Q: The target is the bacterial crossover junction endodeoxyribonuclease RuvC: MIILGLDPALCITGYGVIQVKGSLIALCEAGIIKTSAKDPAPMRLDKIYRGVIKLIEDTKPDCLVLEKIYSHYRHPATSYVLGQARGVICLAAAEKNIPFFEYAATRIKKAIVGKGLASKSQVQRMVAGTLGLKNLPGYMDVTDALALAIAHSYIAKVKI

The starting binder is: MDYIFLPFSDDDDGIEFNNILIPLGPGKKMIRVSKNGEFIKVEIEVDEDDTPEEIKEKVKKKLR

The two are predicted to dock like this:
């Protein structure tokens, strides 16, 4: 099973692709899609959309995984921008007929660390350990995208 | 298993290196880049002692 995890944002979208064979989880590739604040929002969203389409075409994932979000009264502009980035990712999944899954942050942490109130550093260390990484990448968005993919592999395993 | 850490960069040729982590080892590797608005994979031959900079240079030569 090949899983594509995404950590969307307008500036930097993190992605991680893993392969799951039984209990073995192997990294296929991980990286970022970066957009420029100098470009108009439609161009930035187009780059994210086309980037995700190409990732799907090249890696042929069985599913795409995002973190579930909720609106926030204190930061409405941030919620709009995040929603736009997520919207083009959802559209890419629909275009390629890829199954789409969302998990709350607490569910991801519980799946990875065993408790929903885990710290970011606890999640990062478990991701590194699971993938056999000697060092964590200096890119939190990449680690978060990998965490989504790994969490899905654990949650979906219960249904099989 | 070990992984190659490739810090994000862009350069004068308009090539963004999008992979942050790829599997370590010599042989054929697929490096993801953005060039001219296209998000593509480039196949190169990686030698055992190649640095991240040498890997990126091989990609640039392939795209010329």
């Amino acid at each position: 099973m090949i899983i594509l995890g995404l950590d969307p944002a307008l500036c930097i979208t993190g992605y991680g692709v893993i392969q799951v064979k039984g209990s073995l989880i192997a990294l296929c590739e991980a990286g970022i899609i970066k957009t420029s604040a100098k470009d108009p929002a439609p161009m930035r969203l187009d780059k994210i959309y086309r980037g995700v389409i190409k990732l799907i075409e090249d890696t042929k994932p069985d599913c795409l995984v995002l973190e579930k979000i909720y609106s926030h009264y204190r930061h409405p502009a941030t919620s709009y921008v995040l929603g736009q980035a997520r919207g083009v990712i959802c559209l890419a999944a629909a275009e390629k007929n890829i199954p789409f899954f969302e998990y709350a942050a607490t569910r991801i942490k519980k799946a990875i660390v065993g408790k929903g109130l885990a710290s970011k550093s606890q999640v990062q260390r478990m991701v590194a350990g699971t993938l056999g990484l000697k060092n964590l990448p200096g890119y939190m968005d990449v680690t978060d995208a990998l965490a989504l993919a790994i969490a899905h592999s654990y949650i979906a395993k219960v249904k099989i | 298993m070990d992984y190659i850490f490739l810090p994000f960069s862009d350069d004068d040729d308009g090539i963004e290196f999008n992979n942050i982590l790829i599997p370590l080892g010599p042989g054929k590797k697929m490096i993801r880049v953005s060039k001219n608005g296209e998000f593509i994979k480039v196949e190169i031959e990686v030698d055992e002692d190649d640095t991240p900079e040498e890997i990126k240079e091989k990609v640039k030569k392939k795209l010329r």

All structures and binding effects here are predictions from modelled interfaces, not measurements.

In the first round, F39Q replaces a binder strand residue that packs against the target's Y15, I33, G51, K54 and L55. Would ordering it give me a better predicted binder?

A: No, a worse one. Q39 keeps only target K54. A flexible, polar side chain probably covers this largely nonpolar patch less well than a flat ring.

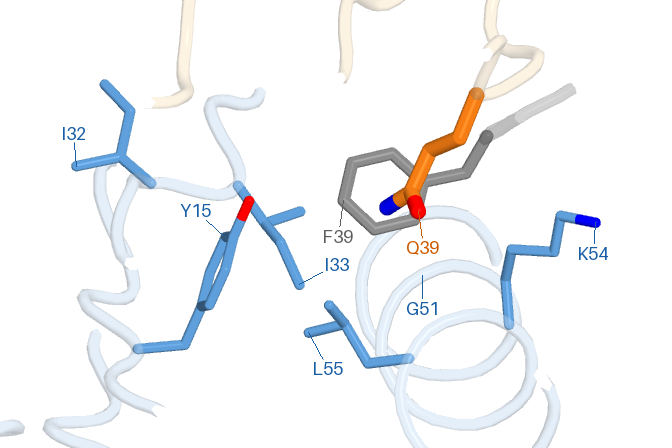
F39Q beside target Y15, I33, G51, K54 and L55, with the old side chain gray, the new one orange and target residues blue. These views use one predicted model apiece and draw its polar contacts as dashes; only those that persist from model to model count as bonds in the text.

Q: Binder F8, in a loop, lies against target I32, K34 and Y139, with a backbone hydrogen bond to Y139. Would you expect F8Y to loosen the hold?

A: No, the predicted hold is about the same. Tyrosine keeps those contacts, so the added hydroxyl seems tolerated. The starting design remains the template, on which each round builds.

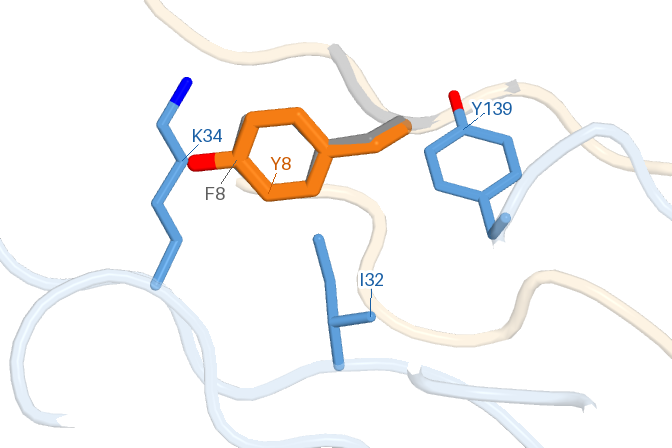
F8Y with target I32, K34 and Y139.

Q: Back at binder F39, on the patch around target I33 and L55, does F39D weaken or strengthen the modelled association?

A: It weakens it greatly. D39 makes no lasting contact, and a new salt bridge from binder D10 to target K34 does not compensate. Aspartate is short and costly to strip of water, which may be why it fares worse than glutamine.

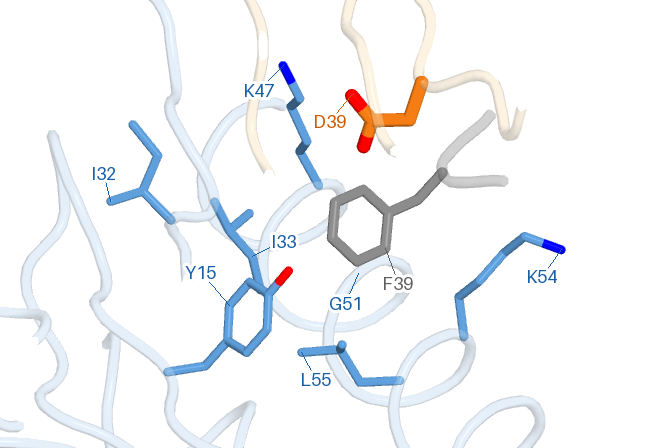
F39D with target Y15, I33, G51, K54 and L55.

Q: The binder's loop residue P7 only grazes target Y139. Would P7E give me a better predicted binder?

A: No, a roughly equivalent one. E7 has no stable partner, and binder F5 and F8 stop packing on Y139, apparently at little net cost. The template stays.

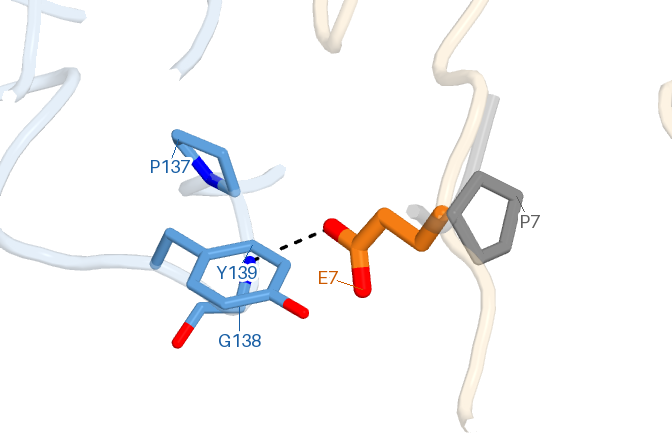
P7E near target P137, G138 and Y139.

Q: Next come F5I, E16A and I40R together. Binder F5 rests on target P137 and Y139, E16 forms a salt bridge with target K47, and I40 brushes target K54. Would you expect a looser hold?

A: Yes, it is predicted to loosen. I5 and A16 lose their contacts, while R40 still only brushes K54. Losing the ring or the charge pair could explain it, but this round cannot separate them.

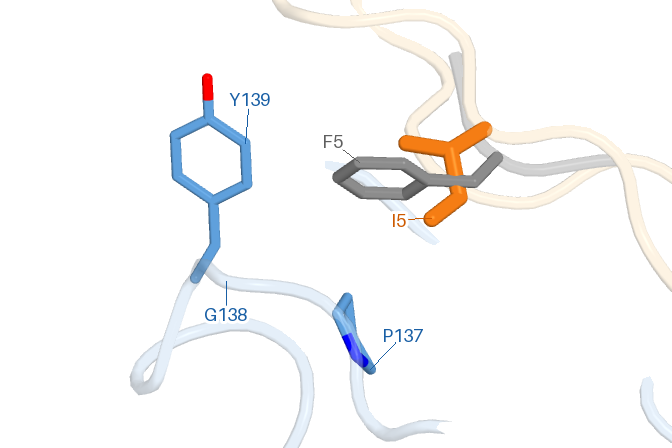
F5I with target P137, G138 and Y139.

Q: What about F8L, N19H and L21M? Binder F8 touches target I32, K34 and Y139, and N19 hydrogen-bonds to target Y15 and E29. Binder L21 packs against target L27 and P137 and pairs backbones with A30. Is the modelled association weaker or stronger?

A: Weaker. L8 keeps only I32, and H19 trades its hydrogen bonds for packing on I32 and Y139. M21 touches L27, A30 and L133 but loses the backbone pairing. Any of these changes may contribute.

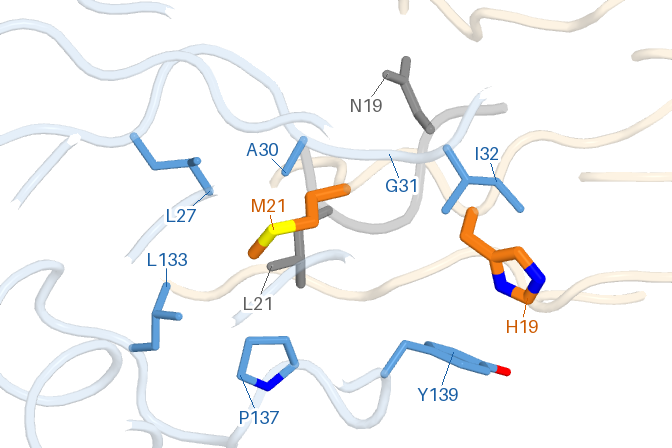
L21M and N19H with target L27, A30, I32, L133 and Y139.

Q: Would N19F alone, replacing the binder's hydrogen-bond partner for target Y15 and E29, give me a better predicted binder?

A: No, a worse one. F19 settles against target Y139, the hydrogen bonds go, and binder I20 loses its backbone bond to target A30. The bulky ring may unsettle its neighbors, since binder F5 and F8 also lose contacts with Y139.

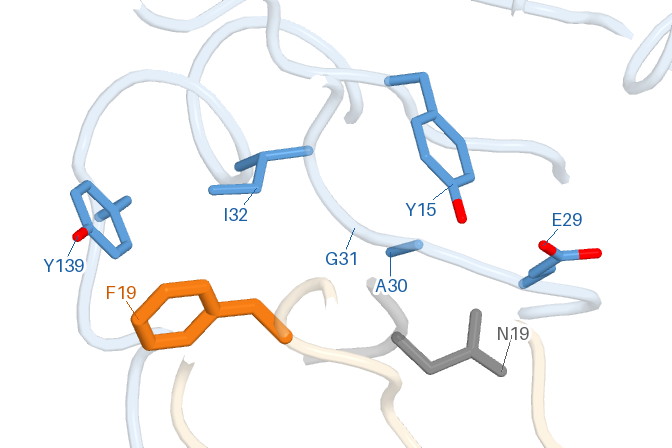
N19F with target Y15, E29, A30 and Y139.

Q: This round combines I20L, S34F and D49N. Binder I20 pairs backbones with target A30 and packs against G31, Y139 and V142. Binder S34 skims target K47, and D49 has no regular contact. Would you expect the hold to loosen?

A: No, it is predicted to tighten, and this becomes the template. L20 keeps the backbone bond and touches G31, I32 and Y139, while N49 stays out of contact. F34 packs against K47, and binder F39 gains target K47 and R50 while losing Y15. Rings lying along these long side chains could help, but no replacement can take the credit alone.

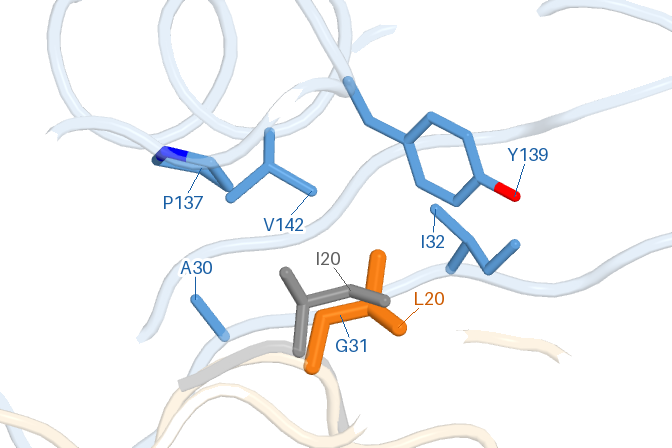
I20L with target A30, G31, I32, Y139 and V142.

Q: Binder I22 sits in a strand and makes no consistent target contact. Does I22K weaken or strengthen the predicted association?

A: It weakens it sharply, and the binder can no longer be placed with confidence. The contacts do not explain this. Perhaps isoleucine, which favors strands, supports the segment that meets the target.

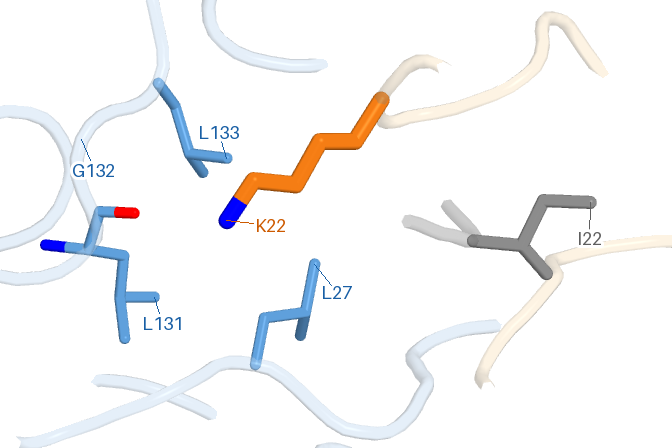
I22K, laid onto the earlier design's pose, with target L27, L131, G132 and L133.

Q: Now take Y3F, L20F and R32K. In this template, binder Y3 touches target L133 and N135 and hydrogen-bonds to the N135 backbone. Binder L20 contacts target A30, G31, I32 and Y139, while R32 bridges to target E29 and D58 and packs on L55 and D58. Would I get a better predicted binder?

A: No, a worse one. F3 packs against L27 and L133 without the hydrogen bond, and K32 keeps the salt bridges without the packing. F20 lies on A30 and P137, and binder L21 loses its backbone bond to A30. These similar-looking replacements may each give up something useful.

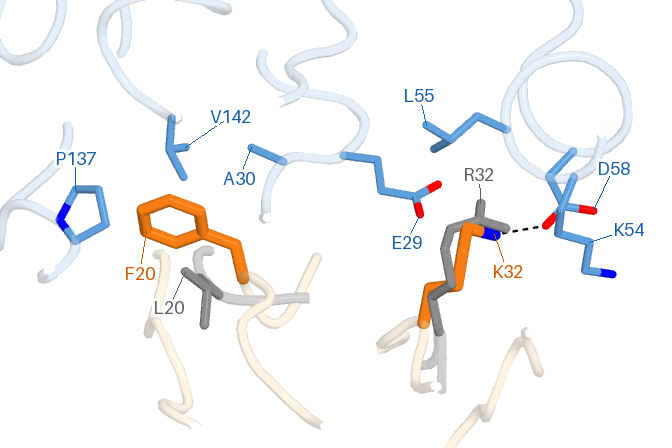
R32K and L20F with target E29, A30, L55, D58 and P137.

Q: How about F8W, L21K and P23F? Binder F8 now just grazes target K34 and Y139, as P23 does L27 and C28. Binder L21 pairs backbones with target A30 and packs against A30 and P137. Would you expect a looser hold?

A: Yes, the predicted hold is much looser. None of the new residues keeps a stable contact. Putting a charge on L21's nonpolar site is a plausible cause, though the larger rings may also fit poorly.

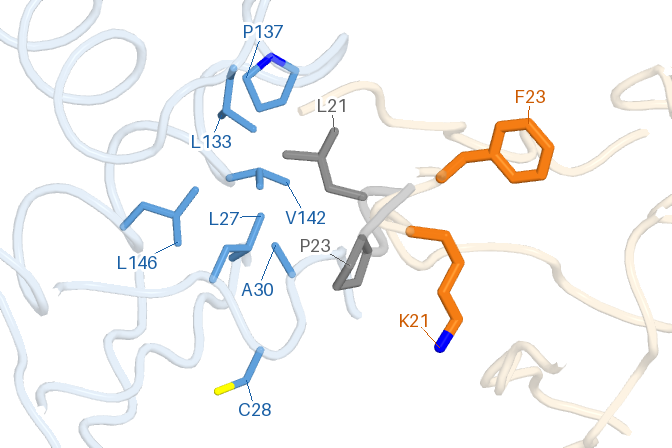
L21K and P23F with target L27, C28, A30, L133 and P137.

Q: The binder's loop residue N18 hydrogen-bonds to the backbone of target I32 through both its backbone and its side chain. Does N18P weaken or strengthen the modelled association?

A: It strengthens it greatly, and becomes the template. P18 keeps the backbone bond, presumably through its carbonyl. Binder F8 and N19 now pack against I32, and L20 against target E29. Yet N19 loses its hydrogen bonds to target Y15 and E29, and L20 its bond to A30. Proline restricts the backbone, so it may hold the loop in a shape that fits well enough to outweigh those losses.

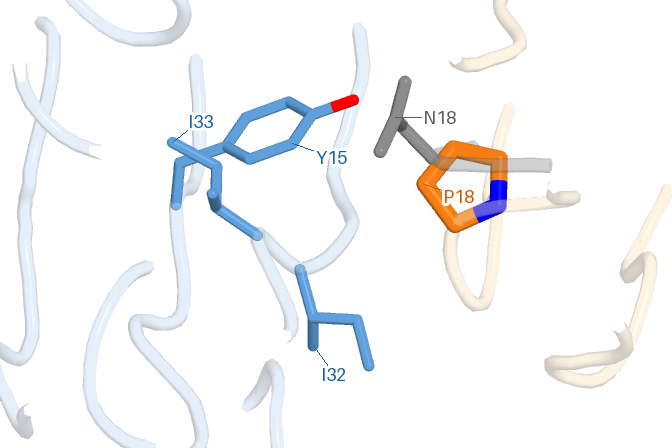
N18P with target Y15, I32 and I33.

Q: Consider F8P, I22K and K29H. Binder F8 now packs against target I32 and K34, I22 rests on target E29, and binder K29 has no lasting contact. Would ordering these give me a better predicted binder?

A: No, a worse one. P8 loses the ring's packing, H29 finds no partner, and K22 only brushes C28 and E29, forming no salt bridge. The lost packing may be responsible, but the effects cannot be separated.

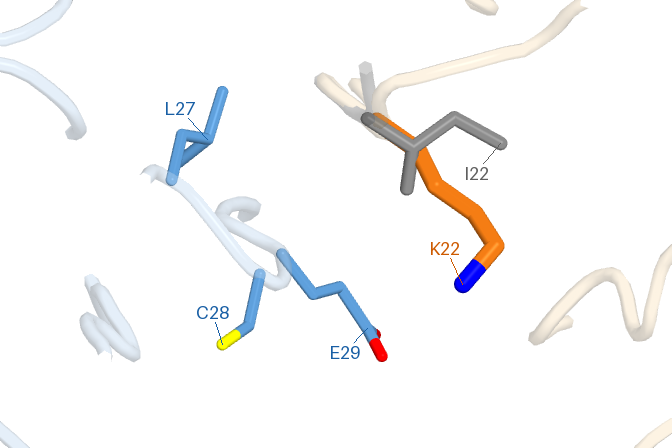
I22K with target L27, C28 and E29.

Q: Binder D2, near the start of the chain, has no regular target contact. Would you expect D2S to loosen the hold?

A: No, the predicted hold is essentially unchanged. S2 has no partner either, so this charge seems to matter little. The template keeps D2.

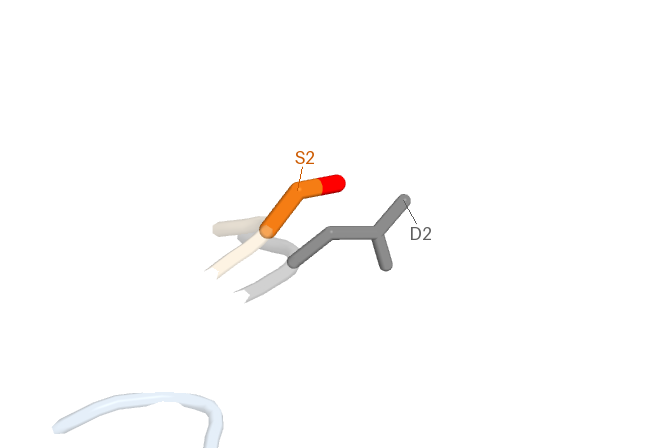
D2S, with no target residue close enough to be drawn.

Q: With binder I22 resting on target E29 in this template, does I22K alone weaken or strengthen the predicted association?

A: It weakens it severely, again leaving no reliable placement. Since this happens whether or not I22 touches the target, a supporting role in the strand seems plausible. That is tentative, because the combination with F8P and K29H does retain a pose.

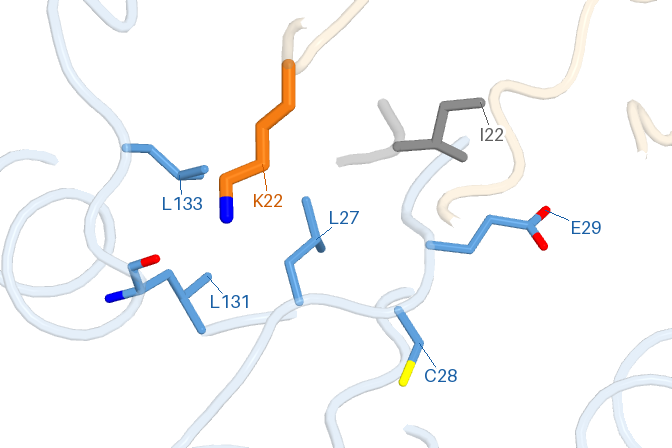
I22K, laid onto the earlier design's pose, with target L27, C28 and E29.

Q: Suppose D2S and I22K come with K41I. Binder D2 has no partner, I22 touches target E29, and K41 lies against target D58. Is that a better predicted binder?

A: No, a far worse one, with no dependable pose to inspect. I22K alone does the same, so this says little about K41I.

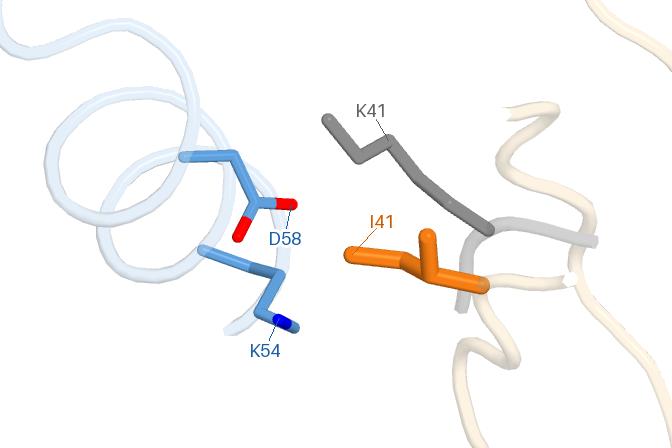
K41I, laid onto the earlier design's pose, with target K54 and D58.

Q: Another round has F5W, E16D and N19S. Binder F5 packs against target Y139, E16 bridges to target K47, and N19 lies on target I32. Would you expect the hold to loosen?

A: Yes, it is predicted to loosen a great deal. W5 moves to P137 and G138, D16 keeps the salt bridge, and S19 hydrogen-bonds to target E29. Binder L20 and I22 stop packing on E29. The new hydrogen bond may come at the price of a shifted fit, though no single replacement can be blamed.

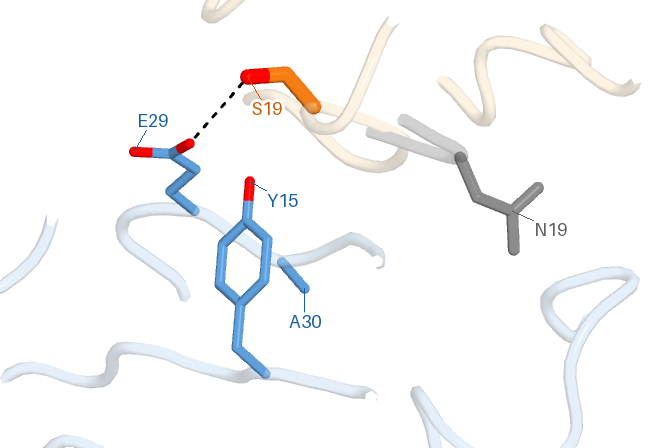
N19S with target Y15, E29 and A30, the old binder laid onto the new pose.

Q: Then there are L20I, F39D and K41R. Binder L20 touches target E29, F39 covers target Y15, I33, G51, K54 and L55, and K41 touches target D58. Is the modelled association weaker or stronger?

A: Much weaker. I20 makes only glancing contacts, while R41 still packs against D58. D39 keeps only K54 and puts its negative charge close to D58. F39D is probably a major cause, given how it fares alone.

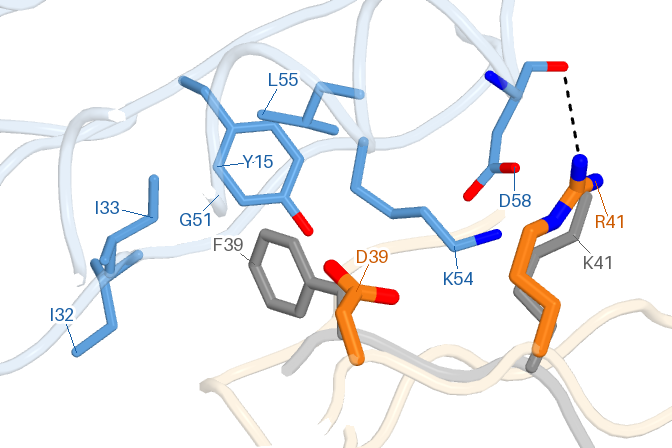
F39D and K41R with target Y15, I33, K54, L55 and D58.

Q: Which design comes out best overall?

A: The one carrying I20L, S34F, D49N and N18P. Its modelled interface is confident, and it is predicted to bind far better than the start.

Its sequence is: MDYIFLPFSDDDDGIEFPNLLIPLGPGKKMIRVFKNGEFIKVEIEVDENDTPEEIKEKVKKKLR

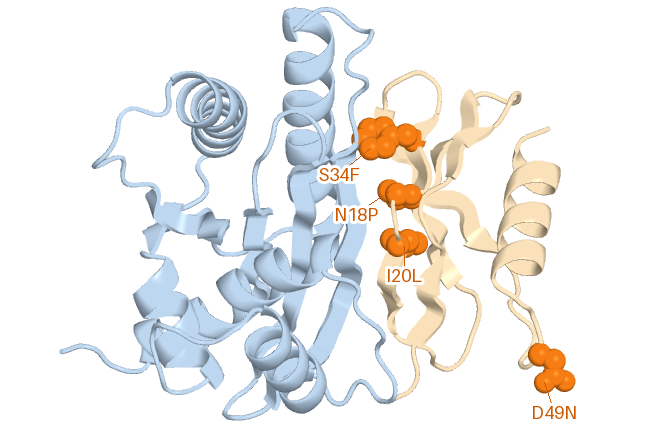
The whole final complex, with the target pale blue, the binder pale orange and side chains that differ from the start as orange spheres.

Q: What does this target want from a binder?

A: The predictions favor a binder that follows the target's strand from L27 to K34, with backbone bonds from binder P18 to target I32 and from binder L21 to target A30. The clearest single-replacement evidence supports proline at binder position 18, isoleucine over lysine at 22, and phenylalanine at 39, covering target Y15, I33, G51, K54 and L55. At binder position 8, phenylalanine and tyrosine do about equally well in the starting design.

The other preferences are less certain because they come from combined replacements. They include nonpolar L20 and L21 along the strand, and the rings of binder Y3, F5 and F34 against target L133, Y139 and K47, respectively. Opposite charges line the edges, with binder R32 meeting target E29 and D58, and binder E16 meeting target K47. Binder E38 also pairs with target R50, though no round tests it.

The predictions argue against glutamine and especially aspartate at binder position 39, against lysine at 22, and, in the starting design, against phenylalanine at 19. A residue that makes little contact, as I22 does, may still be needed.